# Side-chain replacements in a minibinder against Helicobacter pullorum beta-lactamase

The target was beta-lactamase from Helicobacter pullorum.

Target sequence: MKKSVFLILCLSGLAIAQQSNIYIYDGNAQSQAEAIWANWVEEFNYNKEACEAGRASACFKVGNAYRGGTGVKRSYKKSQEYFRKACKMGNEYGCMNMD

Starting binder sequence: SEIEEQKAELREQEAYKAKKQAELKQAKKEYNAVDPEPEDGEISEKNDKEQMRLMMKIMILKVKIKKLTKAIAQQKALIAAYEALAAQ

Here is the predicted structure of the unmutated complex.
């Protein structure tokens, strides 16, 4: 009983603080999106190098990046090339994603 | 009442999230409609710029929706706690 009343009082303070911030989710979204993009570029470059070094899973990840345009310009043609490369190297997900 | 004020805030959050989800759906449709490999090189440059603009818009919308989803979950938990205590 009394513990439940205390919990409600503590939660009231949290709700008030969050209400003041309802539209701040617009404020930092640009810079957060830019940071995510920069990280995807680094991941793409890493996976492309690993693919060229013979890692089949990295070739599959490069194919995914080209399909979605994550960290690299979208290219269906290059996506299929890397899925095929991953498949030939034994990655079953590469085989499953070939046309 | 305090509970009704919290529910009104939740409805505003949900409406704003739904608006952003609709904007995201439209932006994804536009992104997928851009030809990434056109034959004309000048058209290719315009398509590259448009794809980057749309990708950034999509990423910004996803960040906003993720933050709103977390805020909505917290608001629902608060309302549920108030309702549970009022039922005692």
């Amino acid at each position: 009983m009394k513990k439940s009343v205390f919990l409600i009082l503590c939660l009231s303070g949290l709700a008030i603080a969050q209400q003041s911030n309802i539209y701040i989710y617009d404020g930092n979204a640009q810079s957060q999106a830019e940071a995510i993009w920069a990280n995807w570029v680094e991941e793409f470059n890493y996976n492309k190098e690993a693919c060229e070094a013979g890692r089949a899973s990295a070739c599959f990840k490069v194919g995914n990046a080209y399909r979605g345009g994550t960290g690299v310009k979208r290219s269906y043609k290059k996506s299929q090339e890397y899925f095929r490369k991953a498949c030939k190297m034994g990655n079953e997900y590469g085989c499953m994603n070939m046309d | 009442s305090e509970i009704e004020e919290q529910k009104a805030e939740l409805r505003e959050q949900e409406a704003y999230k739904a608006k952003k989800q609709a904007e995201l759906k439209q932006a994804k449709k536009e992104y997928n409609a851009v030809d990434p490999e056109p034959e004309d090189g000048e058209i290719s440059e315009k398509n590259d710029k448009e794809q980057m603009r749309l990708m950034m818009k999509i990423m910004i919308l996803k960040v906003k929706i993720k933050k709103l989803t977390k805020a909505i979950a917290q608001q629902k938990a608060l309302i549920a706690a108030y309702e549970a205590l009022a039922a005692q």

Every structure and outcome here came from a prediction model, and no binding was measured.

## Glutamate in place of Asp48, asparagine in place of Lys67

Both replacements lay in the binder's second helix, where Asp48 formed a salt bridge with target Lys73 and Lys67 rested against target Tyr25. The variant was predicted to bind worse, so the starting design remained the template, the design on which the next variant was built. No reliable pose emerged. Asparagine may have been too short to cover the tyrosine ring, but the two effects could not be separated.

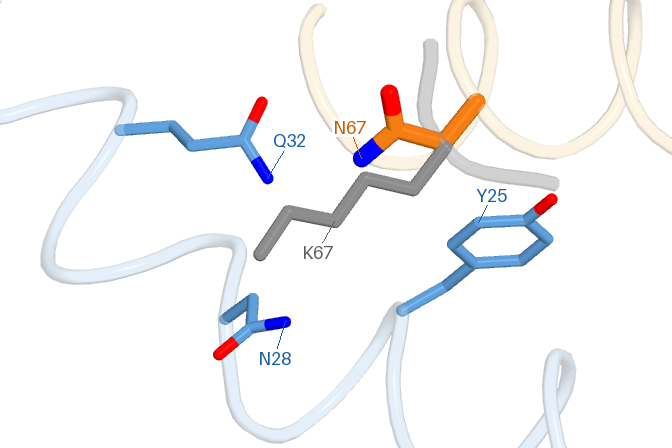
Asparagine in place of Lys67, with the old side chain in gray, the new one in orange, and target Tyr25, Asn28 and Gln32 in blue. The close-ups each come from a single predicted structure, whose polar contacts are dashed; the discussion ignores those that don't recur across predictions.

## Aspartate in place of Glu37

Glu37, in the loop between the binder's helices, touched target Ser75 and hydrogen-bonded to it. With aspartate there, computed binding went up, and this variant became the template. Asp37 kept the Ser75 contacts, lay against target Lys77 and hydrogen-bonded to the backbone of target Tyr76 and Lys77. Binder Pro36 also reached target Tyr76. Being one methylene shorter probably helped the carboxylate settle against the backbone amides of the target.

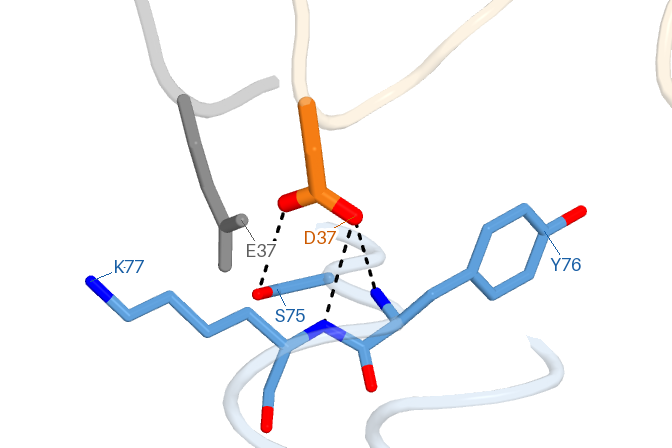
Aspartate in place of Glu37, beside target Ser75, Tyr76 and Lys77.

## Phenylalanine in place of Lys64

Lys64, in the second helix, lay against target Asp26 and Ala29 and formed a salt bridge with the aspartate. This replacement was predicted to be strongly deleterious and was dropped. The binder could not be placed with confidence. A likely cause was that a bulky, uncharged ring could not pair with the target's carboxylate.

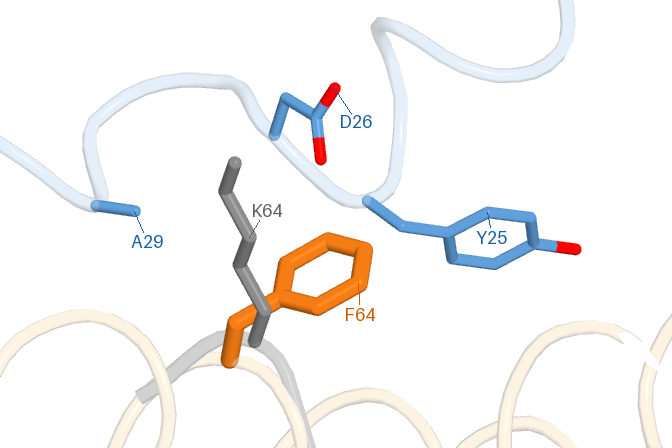
Phenylalanine in place of Lys64, overlaid on the template's pose near target Tyr25, Asp26 and Ala29.

## Glutamate in place of Met56, phenylalanine in place of Leu68

Along the second helix, Met56 covered target Ala33 and Glu34, while Leu68 met target Tyr25. Predicted binding was greatly reduced, and the template was kept. With no dependable pose, two explanations remained open: the new carboxylate may have repelled target Glu34, or the phenylalanine may have crowded target Tyr25.

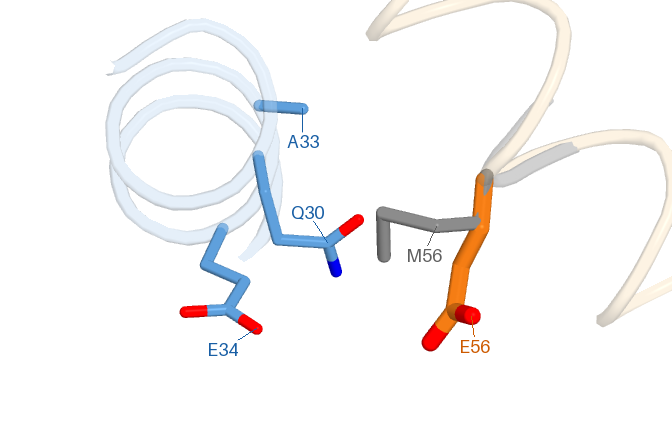
Glutamate in place of Met56, overlaid on the template's pose near target Gln30, Ala33 and Glu34.

## Histidine in place of Tyr16, arginine in place of Gln51

Tyr16, in the binder's first helix, touched target Tyr25 and hydrogen-bonded to target Asp26. Gln51, in the second, lay against target Arg74 and hydrogen-bonded to it. The variant was expected to be a much weaker binder and was set aside. Its position on the target was uncertain. Histidine may have fallen short of the aspartate, and the new arginine would have faced another positive charge.

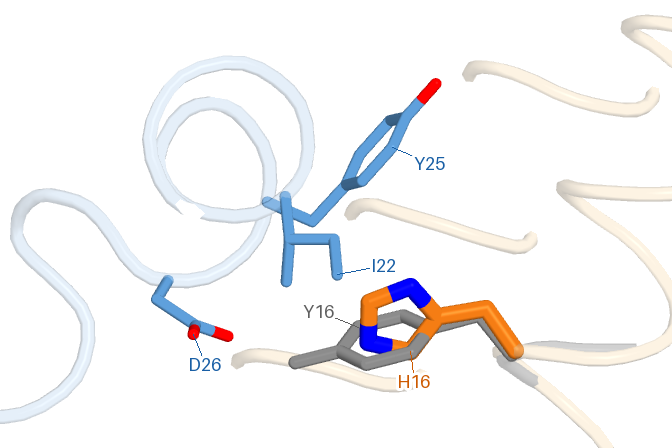
Histidine in place of Tyr16, overlaid on the template's pose near target Ile22, Tyr25 and Asp26.

## Glutamate in place of Gln51, valine in place of Ile60

Binder Gln51 hydrogen-bonded to target Arg74, and Ile60, farther along the same helix, sat against target Ala29 and Gln30. Predicted binding was essentially unchanged, so neither replacement was retained. Glu51 formed a salt bridge with the arginine, and Val60 kept the isoleucine's partners. Binder Pro36 gained a backbone hydrogen bond to target Lys73, while binder Tyr16 lost contact with target Tyr25. These shifts may have cancelled out, and salt bridges exposed to water often add little.

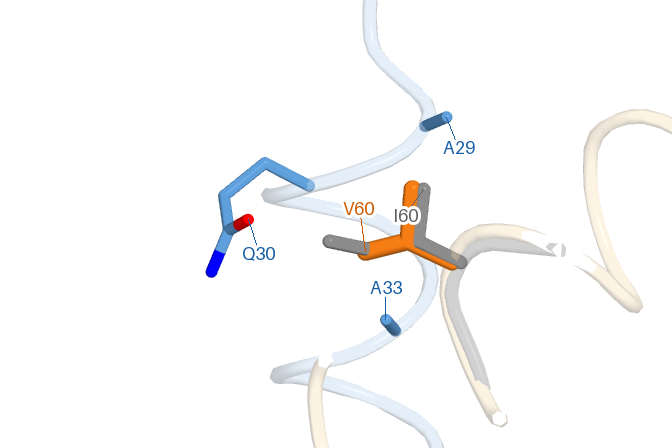
Valine in place of Ile60 near target Ala29, Gln30 and Ala33, with the template overlaid on the new pose.

## Arginine in place of Tyr16, tryptophan in place of Ser44

Binder Tyr16 engaged target Tyr25 and Asp26, whereas Ser44, early in the second helix, only grazed target Lys73. Computed binding went down sharply, and the template stood. The model found no convincing arrangement. Although arginine can pair with aspartate, it may have been a poor substitute for the tyrosine's ring and hydroxyl. Alternatively, tryptophan may have been too large for the serine's site.

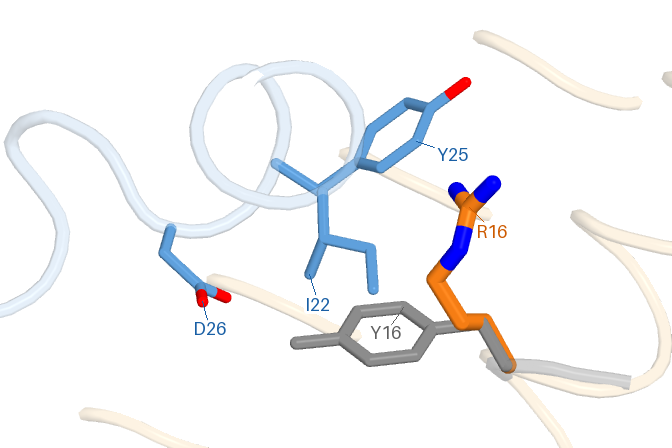
Arginine in place of Tyr16, overlaid on the template's pose near target Ile22, Tyr25 and Asp26.

## Phenylalanine in place of Asp48 and Met52, glutamate in place of Gln51, tryptophan in place of Met55

In the second helix, Asp48 paired with target Lys73, Gln51 contacted target Arg74, and both methionines leaned on target Trp37. The variant was predicted to bind far worse and was discarded. It had no trustworthy pose. Glu51 had been tolerated in an earlier variant, so suspicion fell on the aromatic rings, which may have been too bulky and rigid for this stretch.

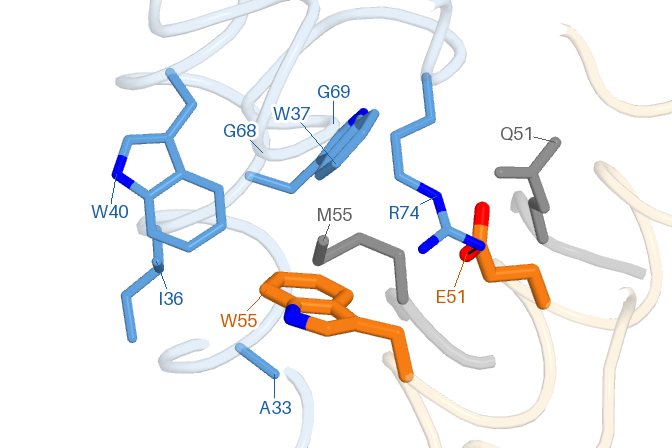
Tryptophan in place of Met55 and glutamate in place of Gln51, with target residues including Ile36, Trp37, Trp40 and Arg74.

## Methionine in place of Gln13, aspartate in place of Asn32 and Lys64, isoleucine in place of Pro36

In the first helix, Gln13 hydrogen-bonded to target Tyr25, and Asn32 brushed target Arg74 and Tyr76. The loop's Pro36 lay against target Arg74, Ser75 and Tyr76, and Lys64 paired with target Asp26. Together the replacements were predicted to be highly deleterious, and none was kept. New contacts could not be assigned. Setting an aspartate opposite target Asp26 was a plausible cause, in line with the earlier loss of this lysine, though the other changes may have contributed.

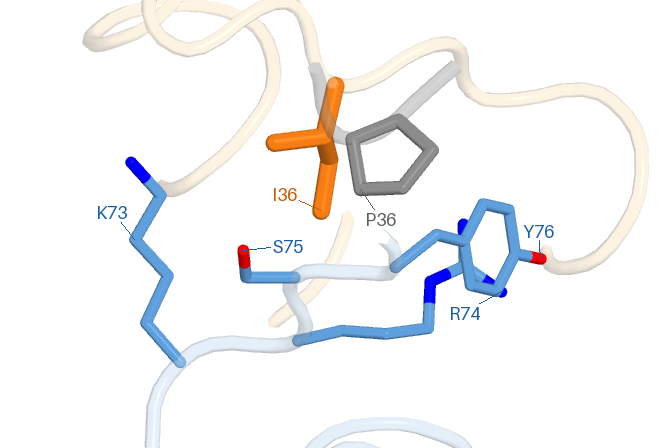
Isoleucine in place of Pro36, overlaid on the template's pose near target Lys73, Arg74, Ser75 and Tyr76.

## Isoleucine in place of Leu68

Leu68, in the second helix, touched target Tyr25. Exchanging it for its isomer was predicted to be neutral, and the template kept leucine. Ile68 met the same tyrosine, suggesting that moving the branch point mattered little when size and hydrophobicity stayed alike.

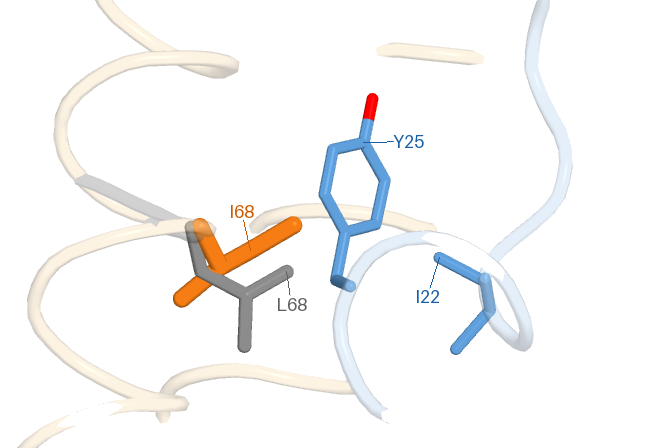
Isoleucine in place of Leu68 near target Ile22 and Tyr25, with the template overlaid on the new pose.

## Threonine in place of Ile60, valine in place of Leu68

Binder Ile60 contacted target Ala29 and Gln30, and binder Leu68 contacted target Tyr25. Predicted binding was improved, and both replacements entered the template. Thr60 stayed against the alanine and hydrogen-bonded to the glutamine, while Val68 still reached the tyrosine. Smaller side chains may have let the helices fit together more easily. The hydrogen bond was absent from later models, which made it a doubtful explanation, and neither replacement was tested alone.

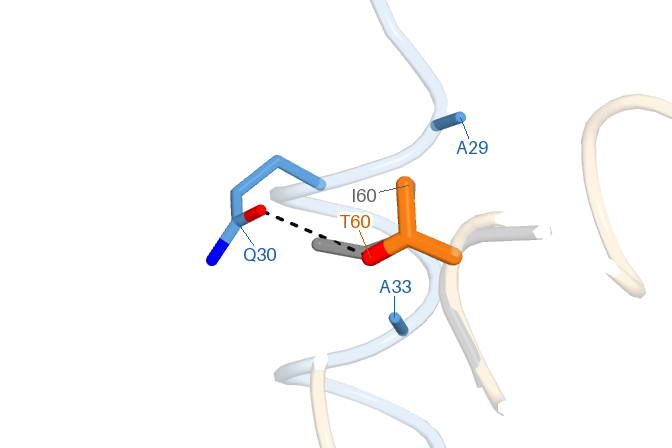
Threonine in place of Ile60 near target Ala29, Gln30 and Ala33, with the earlier binder overlaid on the new pose.

## Isoleucine in place of Glu2, glutamate in place of Asp37

Glu2, at the start of the first helix, had no lasting contact with the target. Binder Asp37 hydrogen-bonded to target Ser75 and the backbone of target Tyr76 and Lys77. This variant was expected to be a weaker binder and was not carried forward. Ile2 made no steady contact either, and Glu37 reproduced the aspartate's interactions, so the contacts did not explain the decline. It did agree with the earlier preference for aspartate.

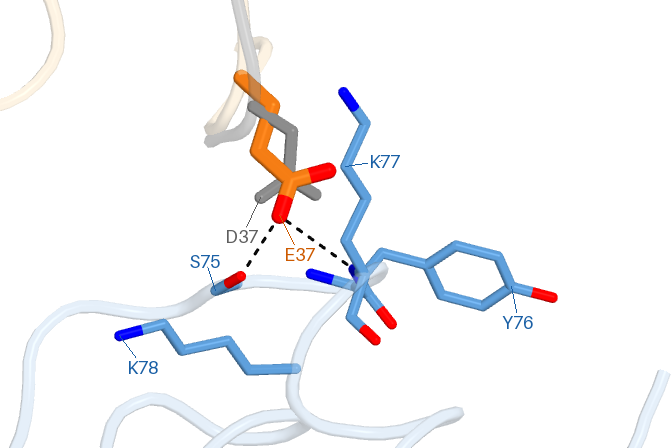
Glutamate in place of Asp37, beside target Ser75, Tyr76, Lys77 and Lys78.

## Valine in place of Glu9, glycine in place of Asp48, histidine in place of Met52, leucine in place of Met59

Glu9, in the first helix, skimmed target Gln18 and Ser20. In the second, Asp48 paired with target Lys73, Met52 touched target Trp37, and Met59 nestled among target Ala33, Ile36, Trp37 and Trp40. Computed binding went up by a large margin, making this variant the template.

Val9 lightly touched target Ile22, His52 lay against target Trp37, and Leu59 kept all the methionine's partners except that tryptophan. Gly48 gave up the salt bridge, but binder Ser44 now hydrogen-bonded to target Lys73. Binder Gln13 gained contact with target Ile22, and binder Gln51 lost a hydrogen bond to target Arg74, though it had one to that residue's backbone. Leucine may have fitted the hydrophobic patch with less flexibility to lose, and glycine may have freed the lysine to approach the serine, but no single replacement could be credited.

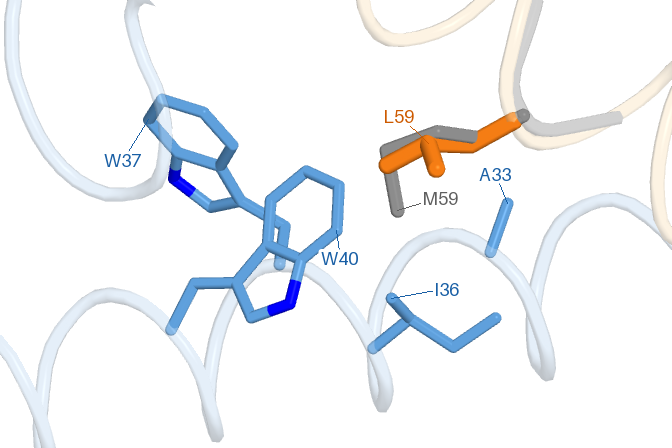
Leucine in place of Met59, among target Ala33, Ile36, Trp37 and Trp40.

## Phenylalanine in place of Thr60, leucine in place of Val68

In the template's second helix, Thr60 touched target Ala29 and Val68 touched target Tyr25. The variant was predicted to bind worse and was dropped. Phe60 contacted target Ala29 and Gln30, but Leu68 hardly reached the tyrosine. Binder Tyr16 lost its hydrogen bond to target Asp26, and binder Lys64 came away from target Ala29. The larger side chains may have wedged the helices apart.

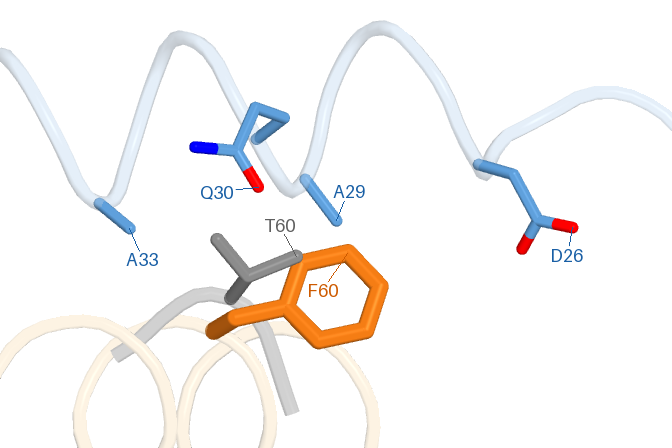
Phenylalanine in place of Thr60, near target Asp26, Ala29, Gln30 and Ala33.

## Phenylalanine in place of His52, glutamine in place of Thr60

Binder His52 rested on target Trp37, and Thr60, about two turns along, on target Ala29. Predicted binding was severely reduced, leaving the template as it was. The model gave no credible pose. Glutamine may have been too long for its site, or phenylalanine may have suited the tryptophan's surroundings less well than the smaller, polar histidine.

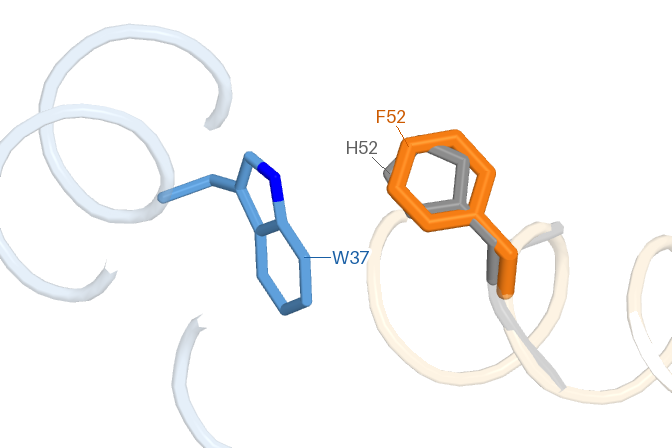
Phenylalanine in place of His52, overlaid on the template's pose beside target Trp37.

## Glutamate in place of Val63

Val63, in the second helix, sat against target Ala29 and Gln32. With glutamate there, computed binding went down, so valine stayed. Glu63 kept both partners and also reached target Ile36. Holding a charge against largely nonpolar surface, with no positive partner, probably cost more than the added contact returned.

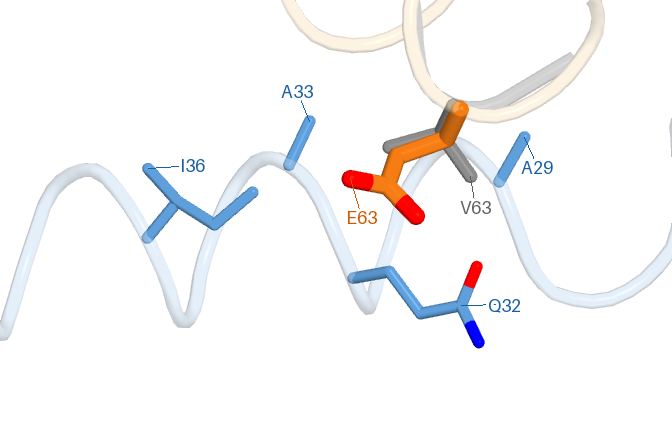
Glutamate in place of Val63, near target Ala29, Gln32, Ala33 and Ile36.

## The best design and what the target favored

The best design carried Val9, Asp37, Gly48, His52, Leu59, Thr60 and Val68, and was predicted to bind far better than the start, with a confidently modelled interface.

Final binder sequence: SEIEEQKAVLREQEAYKAKKQAELKQAKKEYNAVDPDPEDGEISEKNGKEQHRLMMKILTLKVKIKKVTKAIAQQKALIAAYEALAAQ

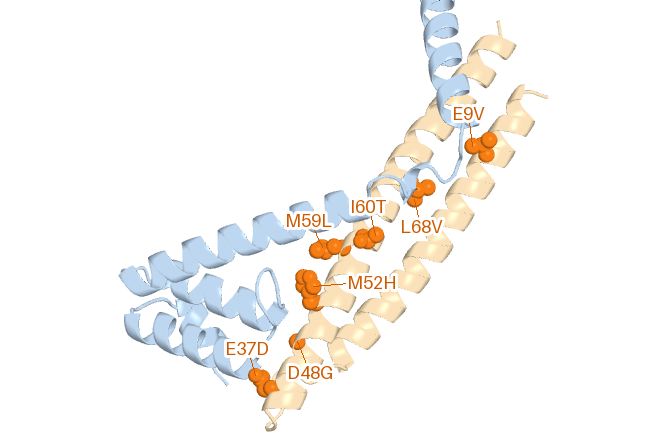
The whole final complex, with the target in pale blue, the binder in pale orange and the side chains that differ from the start as orange spheres.

The predictions favored compact side chains where the binder's second helix ran along the target surface from Tyr25 to Trp40. These were leucine at 59, threonine at 60, and valine at 63 and 68, with binder His52, Met55 and Met56 covering target Trp37. Around target Tyr25 and Asp26, they favored keeping the ring and hydroxyl of binder Tyr16 and the positive charge of binder Lys64. At the target segment from Lys73 to Lys77, they preferred a short carboxylate at binder position 37, alongside contacts from binder Tyr31, Val34, Pro36, Ser44 and Gln51. The salt bridge from binder position 48 was dispensable in the best combination.

The clearest things to avoid, judging from single replacements in the binder, were phenylalanine at 64 and glutamate at 63. Combined replacements argued less firmly against large side chains at 60 and 68, bulky hydrophobic rings from 44 to 55, and like charges facing target Asp26, Glu34 or Arg74.